User: Which surface of the target, a metazoan CYTH domain-containing protein, does this 64-residue minibinder cover?

Target: MPTNIEIKARVKNLELLLEKARSISGSQGTRLEQEDVFFNSPNGRLKLRIENEGASGKLIYYTRNDISGPKQSDYTYTIVQNPKDLKETLRLALGVRGIVKKVRQLFMVGQTRVHVDSVEGLGNFMELEVCMRKGQEMSEGTAIAEELMKDLGISDSDLVVCAYMDLLDAKNNKN

Starting binder: SPYLEWLKEMRGHLMTREEAAQMYADARRRARAAAGDGSDGTAEDIREARRVSPEEYERVLNAV

In silico complex, binder last:
């Protein structure tokens, strides 16, 4: 299974982060509109990612530790030709835990995906996903993530532990 | 091609053909900078990556 080293952080100054991401990547970024549908899964985490209003879809299984620093995420996925049909099938079979909608700006920096996200109902966040090469040491991935945090001006106090879906759950359930 | 060899190292990762091309080109640019080479080969690296058809991209990235 492919492995990422990942971090997630709150974004205080969106335009400054975007400026840094453009500079480091040498790119204006790629805009993505993503709907991630999370299902109730007996094992691990299961989401259907739908992009461009259904033009593409992927069913993703993943695991990760809930820590604030760089963390390992092992995942596998399959491409879905009919994401709307699969969404309904899995909704009936498993139930939907929730849906995360975001506008993502994506920048490639070496082997790392840098995400700058505007998350519906939550605000602005960023993520790093270091796409680990076959046989690469996890400590190297951690070092890559830590250097990019420094370059992007992400401090430890900005880090968040949990996924967007967990944050939405907490917000919606505080009553 | 150097891109295809790089893509085999990234096998199984969730990335589009366009994302992979950008990641490859940036990795190459950073390697040139680290070696003291000031040349910008990004356009050439992107063209190399784009010569791989969508069908071949999927086959190589998702090969078992």
């Amino acid at each position: 299974m492919p492995t990422n080293i990942e971090i997630k952080a709150r974004v205080k100054n969106l335009e400054l982060l975007l400026e840094k991401a453009r500079s480091i990547s040498g790119s204006q970024g790629t805009r993505l509109e993503q709907e991630d549908v999370f299902f109730n899964s007996p094992n691990g985490r299961l989401k259907l990612r739908i992009e461009n209003e259904g033009a593409s879809g992927k069913l993703i299984y993943y695991t990760r530790n809930d820590i604030s620093g760089p963390k390992q995420s092992d995942y596998t996925y399959t491409i879905v030709q009919n994401p709307k049909d699969l969404k309904e099938t899995l909704r009936l079979a498993l139930g939907v835990r929730g849906i995360v909608k975001k506008v993502r700006q994506l920048f490639m920096v070496g082997q790392t995906r840098v995400h700058v996200d505007s998350v519906e109902g939550l605000g602005n966040f960023m993520e790093l996903e270091v796409c680990m090469r076959k046989g690469q040491e996890m400590s190297e991935g951690t070092a890559i993530a830590e250097e990019l945090m420094k370059d992007l001006g992400i401090s430890d106090s900005d880090l968040v532990v949990c996924a967007y879906m967990d944050l939405l759950d907490a917000k919606n359930n505080k009553n | 091609s150097p891109y295809l060899e790089w893509l085999k190292e990234m096998r199984g990762h969730l990335m589009t053909r366009e994302e992979a091309a950008q990641m490859y080109a940036d990795a190459r640019r950073r390697a040139r900078a680290a070696a003291g080479d000031g040349s910008d080969g990004t356009a050439e690296d992107i063209r190399e990556a784009r010569r791989v058809s969508p069908e071949e991209y999927e086959r190589v990235l998702n090969a078992v």

Expert: It covers several strands and their neighbouring loops. The binder's first helix meets target C131, R133 and K134, the loop after it lies against target Y75 and Y77, and its second helix crosses target L106 to Q111. All structures and binding effects here come from computation, with none measured experimentally.

User: Binder M10 rests against target C131 and R133, while binder M15 grazes target R113. Can you tell me whether M10H with M15E damages the interface?

Expert: Yes, predicted binding suffers, so the starting sequence remains the working design. The variant has no reliable pose. Losing methionine's flexible, nonpolar packing at position 10 may be the cost, but the two replacements cannot be separated.

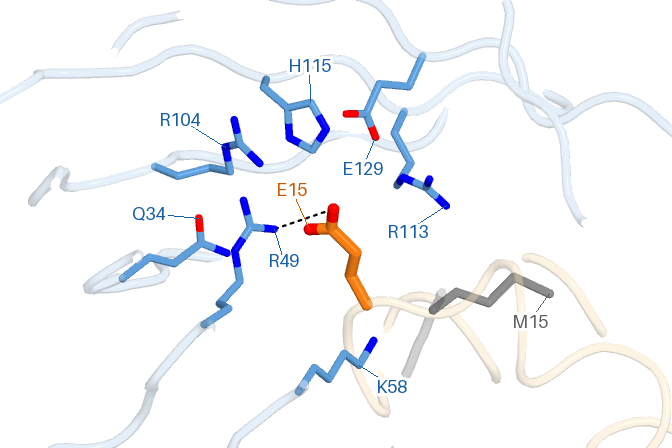
M15E near target R113, H115 and E129, with the old side chain gray, the new one orange and target residues blue. Throughout, dashed lines are the polar contacts of just the one model drawn; the description keeps to bonds found in a majority of the models.

User: Binder L14 touches target K58, I60, Y75 and Y77. Binder D26 touches target V109 and hydrogen bonds to the G110 backbone. Is L14F with D26T an improvement or a regression?

Expert: A large predicted improvement, and it becomes the working design. F14 packs against target K58 and Y77, and T26 keeps the aspartate's contacts. Binder A27 now meets target G110, while binder R30 trades its bond to target I24 for packing on V109 and a salt bridge with D151. An uncharged residue may sit better beside the target backbone, though either replacement could be responsible.

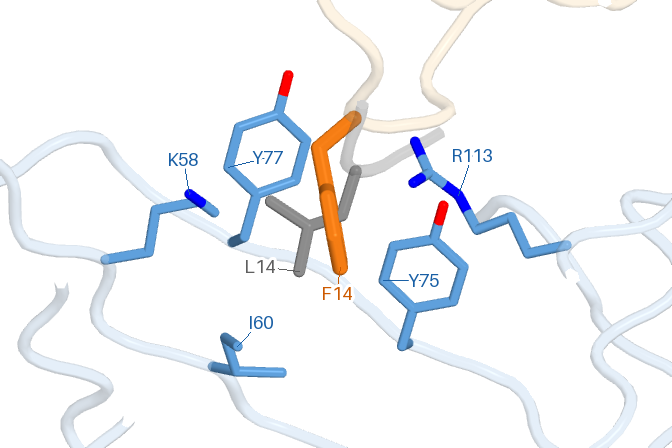
L14F among target K58, I60, Y75 and Y77.

User: Binder G12 skims target P2, Y75 and Y77, and binder M23 lies against target M108, G110 and C131. Does G12I with M23N make the association less stable?

Expert: Yes, much less stable in the prediction, with no dependable pose. Asparagine may be too short and polar for that sulfur-rich patch, and isoleucine may strain a loop shaped around glycine.

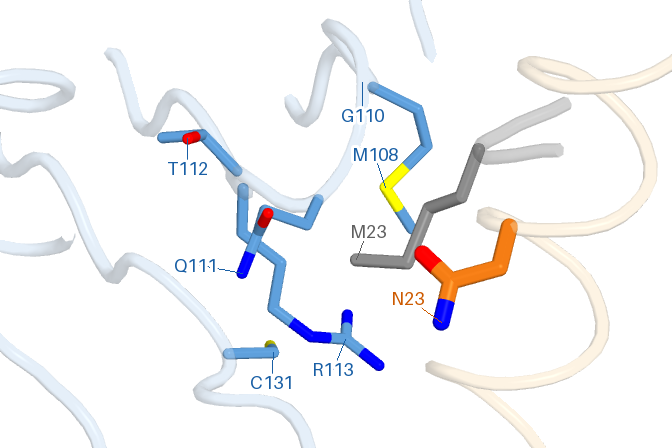
M23N overlaid on the earlier pose, near target M108, G110 and C131.

User: Binder A27 touches target G110, and binder R29 hydrogen bonds to the backbone of target I24. Does A27L with R29H harm the interface?

Expert: No, binding is expected to hold about level, and the working design stays. L27 reaches target G110 and Q111, and binder T26 gains target M108. However, H29 finds no steady partner and binder R30 loses its bridge to target D151, so gains and losses may cancel.

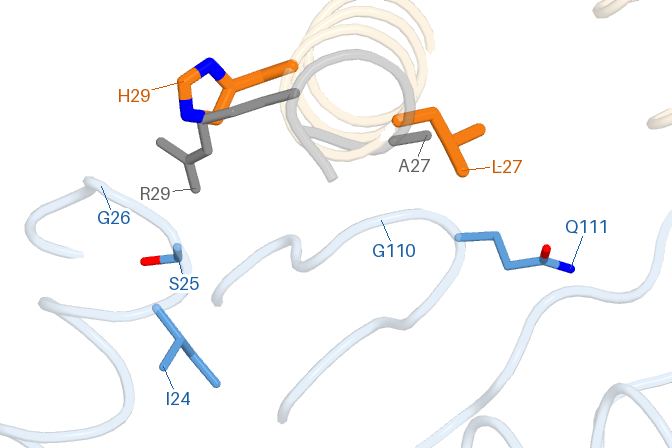
A27L and R29H with target I24, G110 and Q111.

User: Binder E9 forms a salt bridge with target R133 and a backbone bond with K134. Binder H13 nestles among target P2, Y75 and C131, hydrogen bonding to Y75 and the M132 backbone. Is E9Q with H13Y a step forward or back?

Expert: A long step back by prediction, leaving the binder's placement uncertain. Glutamine lacks the charge for the bridge, and tyrosine probably cannot reproduce the bonds made by histidine's compact ring.

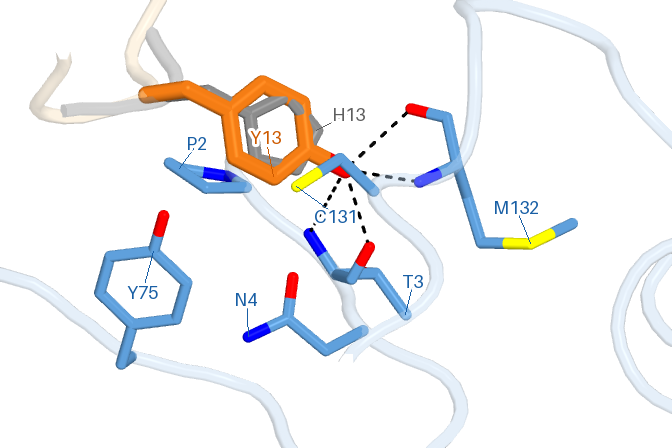
H13Y beside target P2, Y75, C131 and M132.

User: Does G12A with R29L destabilize the association, given the binder glycine's light contacts around target P2 and the arginine's bond to target I24?

Expert: Yes, the modelled association is far less stable. A12 packs against target P2, L29 has no lasting contact, and binder E19 loses its salt bridge with target R113. Position 29 also lost its bond in the R29H variant without net cost, which suggests the loop needs glycine's backbone freedom.

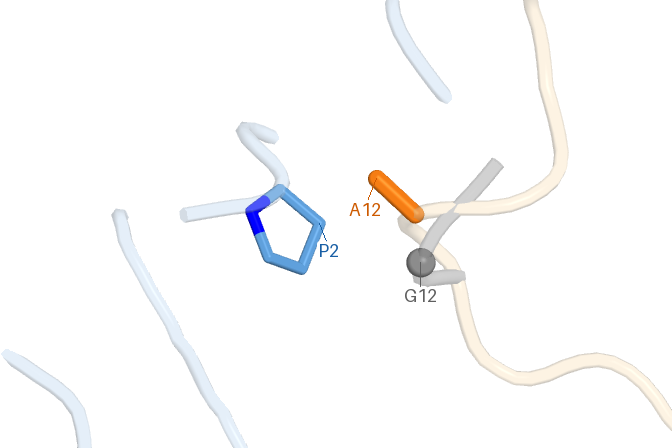
G12A next to target P2.

User: Binder F14 lies on target K58 and Y77, while binder E19 touches target M108 and pairs with R113. Would F14L with E19I damage the interface?

Expert: Yes, computed binding suffers. L14 packs against target K58, Y75 and Y77, and I19 keeps M108 but cannot form the salt bridge. Binder Q22, R29 and R30 also lose contacts, so the charge pair may help position the second helix.

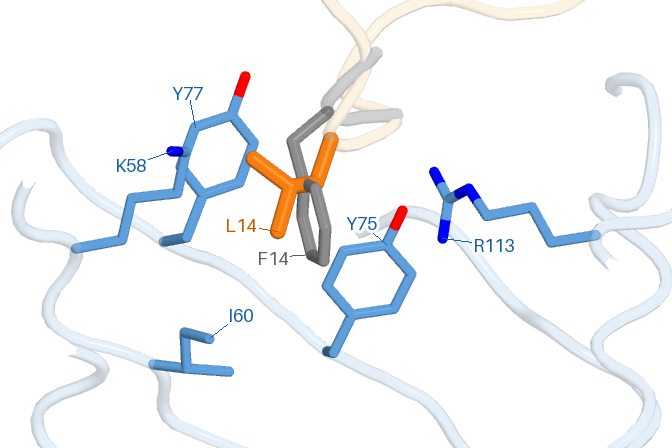
F14L with target K58, Y75, Y77 and R113.

User: Binder E9 and M10 both contact target R133, and M10 also meets C131. Does E9K with M10I improve on the working design or fall behind?

Expert: It is predicted to fall far behind, with no trustworthy pose. Lysine would put a positive charge beside the target arginine, and branched isoleucine may lack methionine's reach.

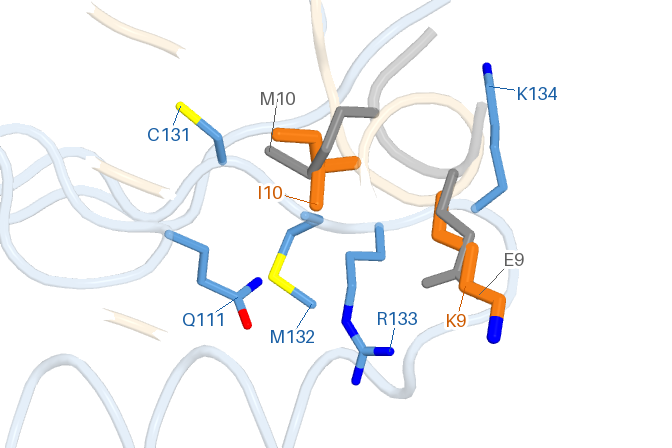
M10I and E9K overlaid on the earlier pose, near target C131, R133 and K134.

User: Binder H13 bonds to target Y75 and M132, and binder Q22 leans on target M108. Is the complex less stable with H13F and Q22T?

Expert: Yes, predicted stability drops sharply, and the new contacts cannot be assigned. Phenylalanine offers a ring without histidine's hydrogen-bonding nitrogens. Together with the tyrosine variant, this suggests that aromatic character is not enough, although neither replacement comes alone.

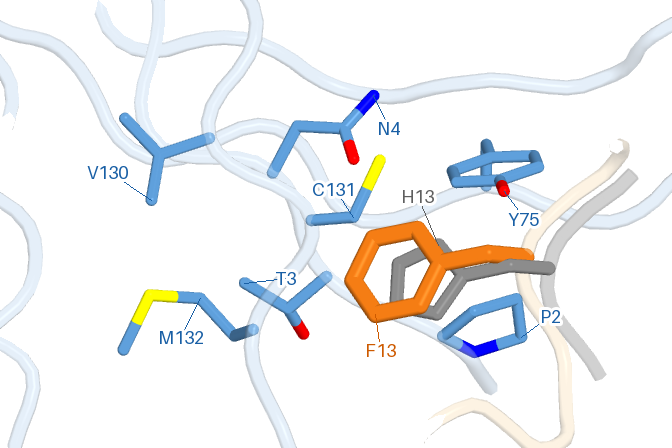
H13F overlaid on the earlier pose, near target P2, Y75 and M132.

User: Binder F14 covers target K58 and Y77, and binder M23 covers target M108, G110 and C131. Can you say whether F14E with M23R hurts the interface?

Expert: Yes, binding is expected to suffer badly, and no clear pose emerges. Both replacements put charges where nonpolar side chains pack, and stripping water from those charges is probably costly.

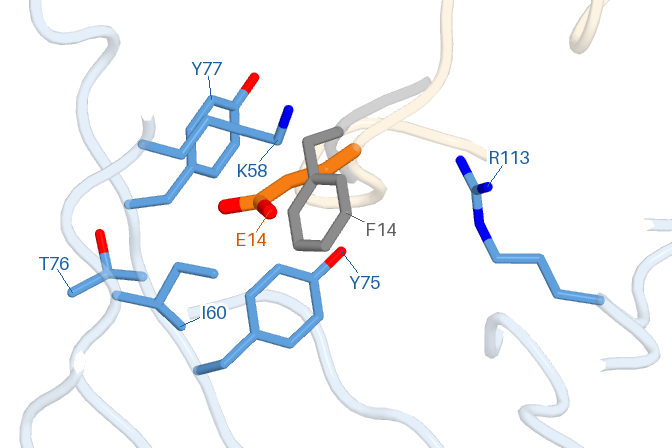
F14E overlaid on the earlier pose, near target K58, Y75 and Y77.

User: In the binder loop, G12 brushes target P2 and F14 meets target K58 and Y77. Is G12F with F14Y an improvement or a regression?

Expert: A predicted regression. F12 packs against target P2, while Y14 keeps the phenylalanine's partners and adds target I79. These contacts do not explain the decline, though losing glycine may again matter.

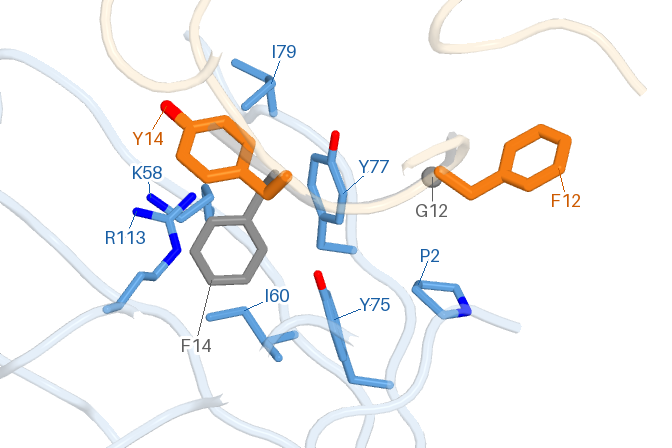
F14Y and G12F with target P2, K58, Y77 and I79.

User: Binder R30 touches target V109 and forms salt bridges with E147 and D151, and binder F14 still sits on target K58 and Y77. Does F14L with R30N loosen the association?

Expert: No, the computed association becomes more stable, and this is the new working design. L14 adds target Y75 to its packing, while N30 only grazes target V109 and G110. The arginine's bridges thus appear dispensable, though the source of the gain is unclear. The result also points to E19I as the likelier problem in the earlier F14L variant.

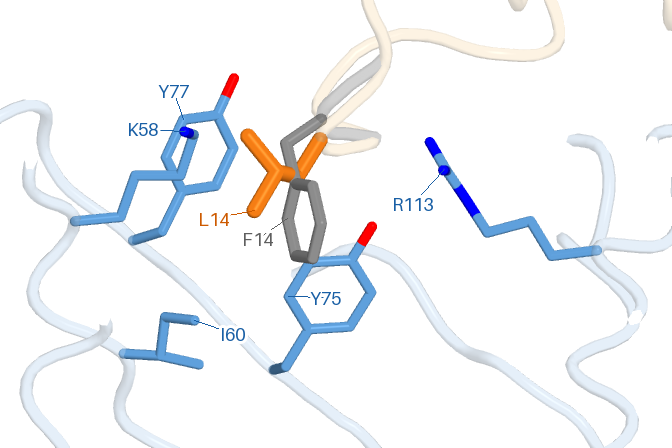
F14L amid target K58, I60, Y75 and Y77.

User: Binder M10 contacts target C131 and R133, while binder T26 touches target V109 and bonds to the G110 backbone. Does M10Q with T26S damage the interface?

Expert: Yes, predicted binding suffers greatly, and the pose is unresolved. Serine retains threonine's hydroxyl, so the polar amide replacing methionine seems the likelier cause.

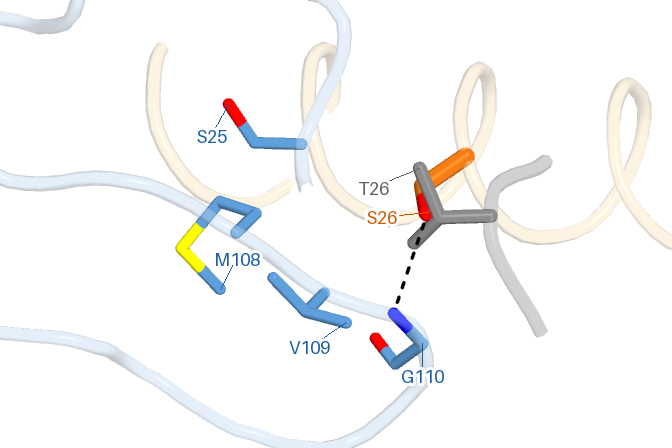
T26S beside target M108, V109 and G110.

User: Binder R11 lies against target K134, and binder M15 has only glancing contact with target R113. Is R11W with M15Q better or worse for binding?

Expert: Far worse in the prediction, without a credible pose. The modest old contacts hardly explain that, so these residues may help shape the binder's own loop.

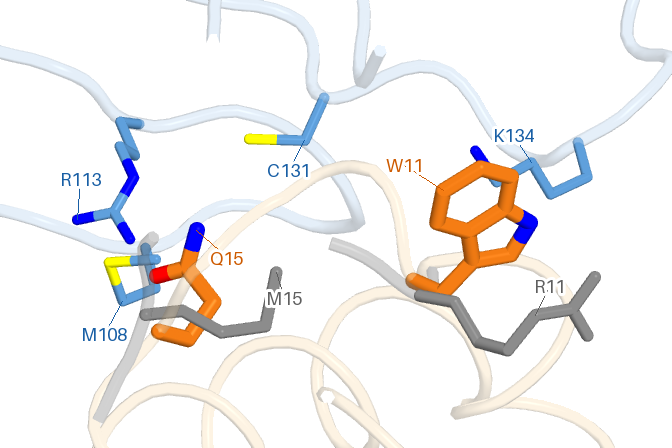
R11W and M15Q overlaid on the earlier pose, near target R113 and K134.

User: With binder E9 paired to target R133 and binder M15 just reaching target R113, does E9L with M15R make the association less stable?

Expert: Yes, it is expected to be much less stable, and the binder cannot be placed reliably. Leucine cannot form the salt bridge, and the new arginine may repel target R113.

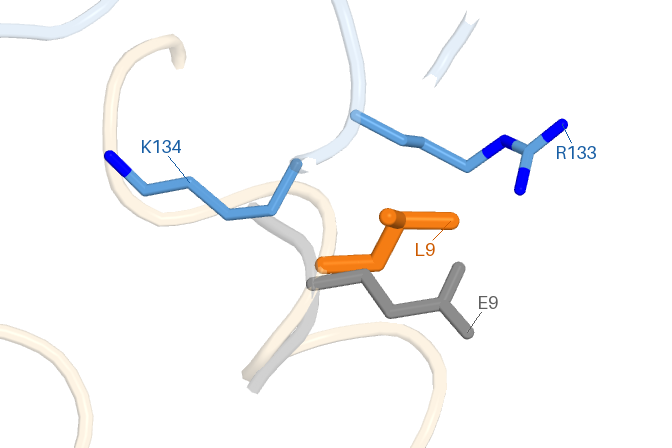
E9L overlaid on the earlier pose, near target R133 and K134.

User: Binder L14 packs against target K58, Y75 and Y77, and binder E9 bridges to target R133. Would E9F with L14K impair the interface?

Expert: Yes, modelled binding suffers severely, again with no settled pose. Phenylalanine removes the negative charge, and lysine at position 14 would face target K58, a probably unfavorable pairing.

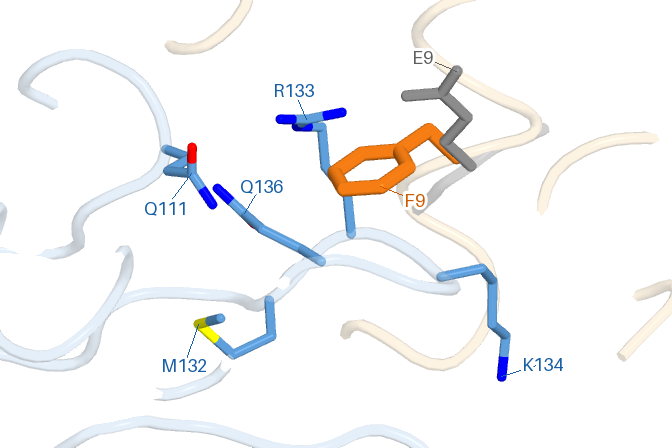
E9F overlaid on the earlier pose, near target M132, R133 and K134.

User: Binder T26 contacts target V109 and the G110 backbone, and binder A27 also touches G110. Is T26S with A27E a gain or a loss?

Expert: A predicted gain, and it becomes the working design. S26 hydrogen bonds to the backbones of target M108 and G110 and packs against M108. E27 lies along target G110 and Q111 and forms a salt bridge with R133. Either new bond could contribute, and the result strengthens the suspicion against M10Q in the earlier serine variant.

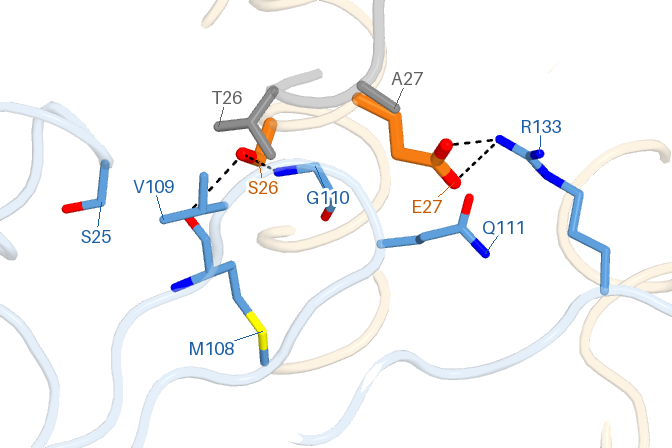
T26S and A27E with target M108, G110, Q111 and R133.

User: Binder M10 spans target C131 and R133, while binder N30 skims target V109 and G110. Does M10V with N30H destabilize the complex?

Expert: Yes, computed stability falls steeply, so neither replacement is kept. H30 packs against target V109 and G110, but V10 reaches only R133, and binder E9 loses its hold on target R133 and K134. Valine may be too short to seat this end of the first helix.

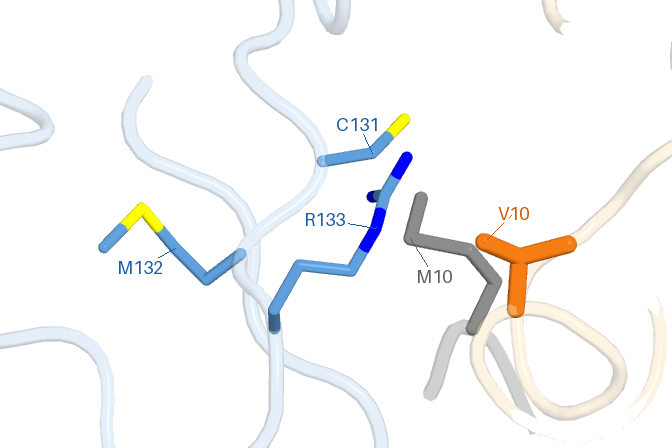
M10V beside target C131, M132 and R133.

User: Which design comes out best, and what does this target want from a binder?

Expert: The best carries D26S, A27E and R30N relative to the start, with far better predicted binding and a confidently modelled interface.

Final binder: SPYLEWLKEMRGHLMTREEAAQMYASERRNARAAAGDGSDGTAEDIREARRVSPEEYERVLNAV

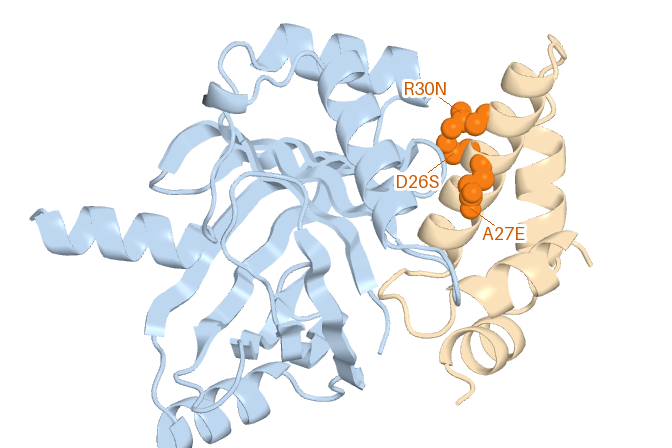
The final complex, with the target pale blue, the binder pale orange and side chains that differ from the start as orange spheres.

Because replacements come in pairs, preferences at single positions are inferences. In the binder's first helix and loop, the predictions favor glutamate at 9 for target R133, methionine at 10 for target C131 and R133, glycine at 12, and histidine at 13 to bond with target Y75 and M132. Position 14 suits a nonpolar leucine or phenylalanine against target K58 and Y77.

In the second helix, they favor glutamate at 19 for target R113, methionine at 23 against target M108 and C131, a small hydroxyl side chain at 26 for the backbone around target G110, and glutamate at 27 as another partner for target R133. Binder positions 29 and 30 appear not to need arginine.

The predictions argue against removing the acids at 9 and 19, putting charge at 14 or polarity at 23, enlarging G12, exchanging H13 for a larger ring, or replacing binder M10, R11 or M15.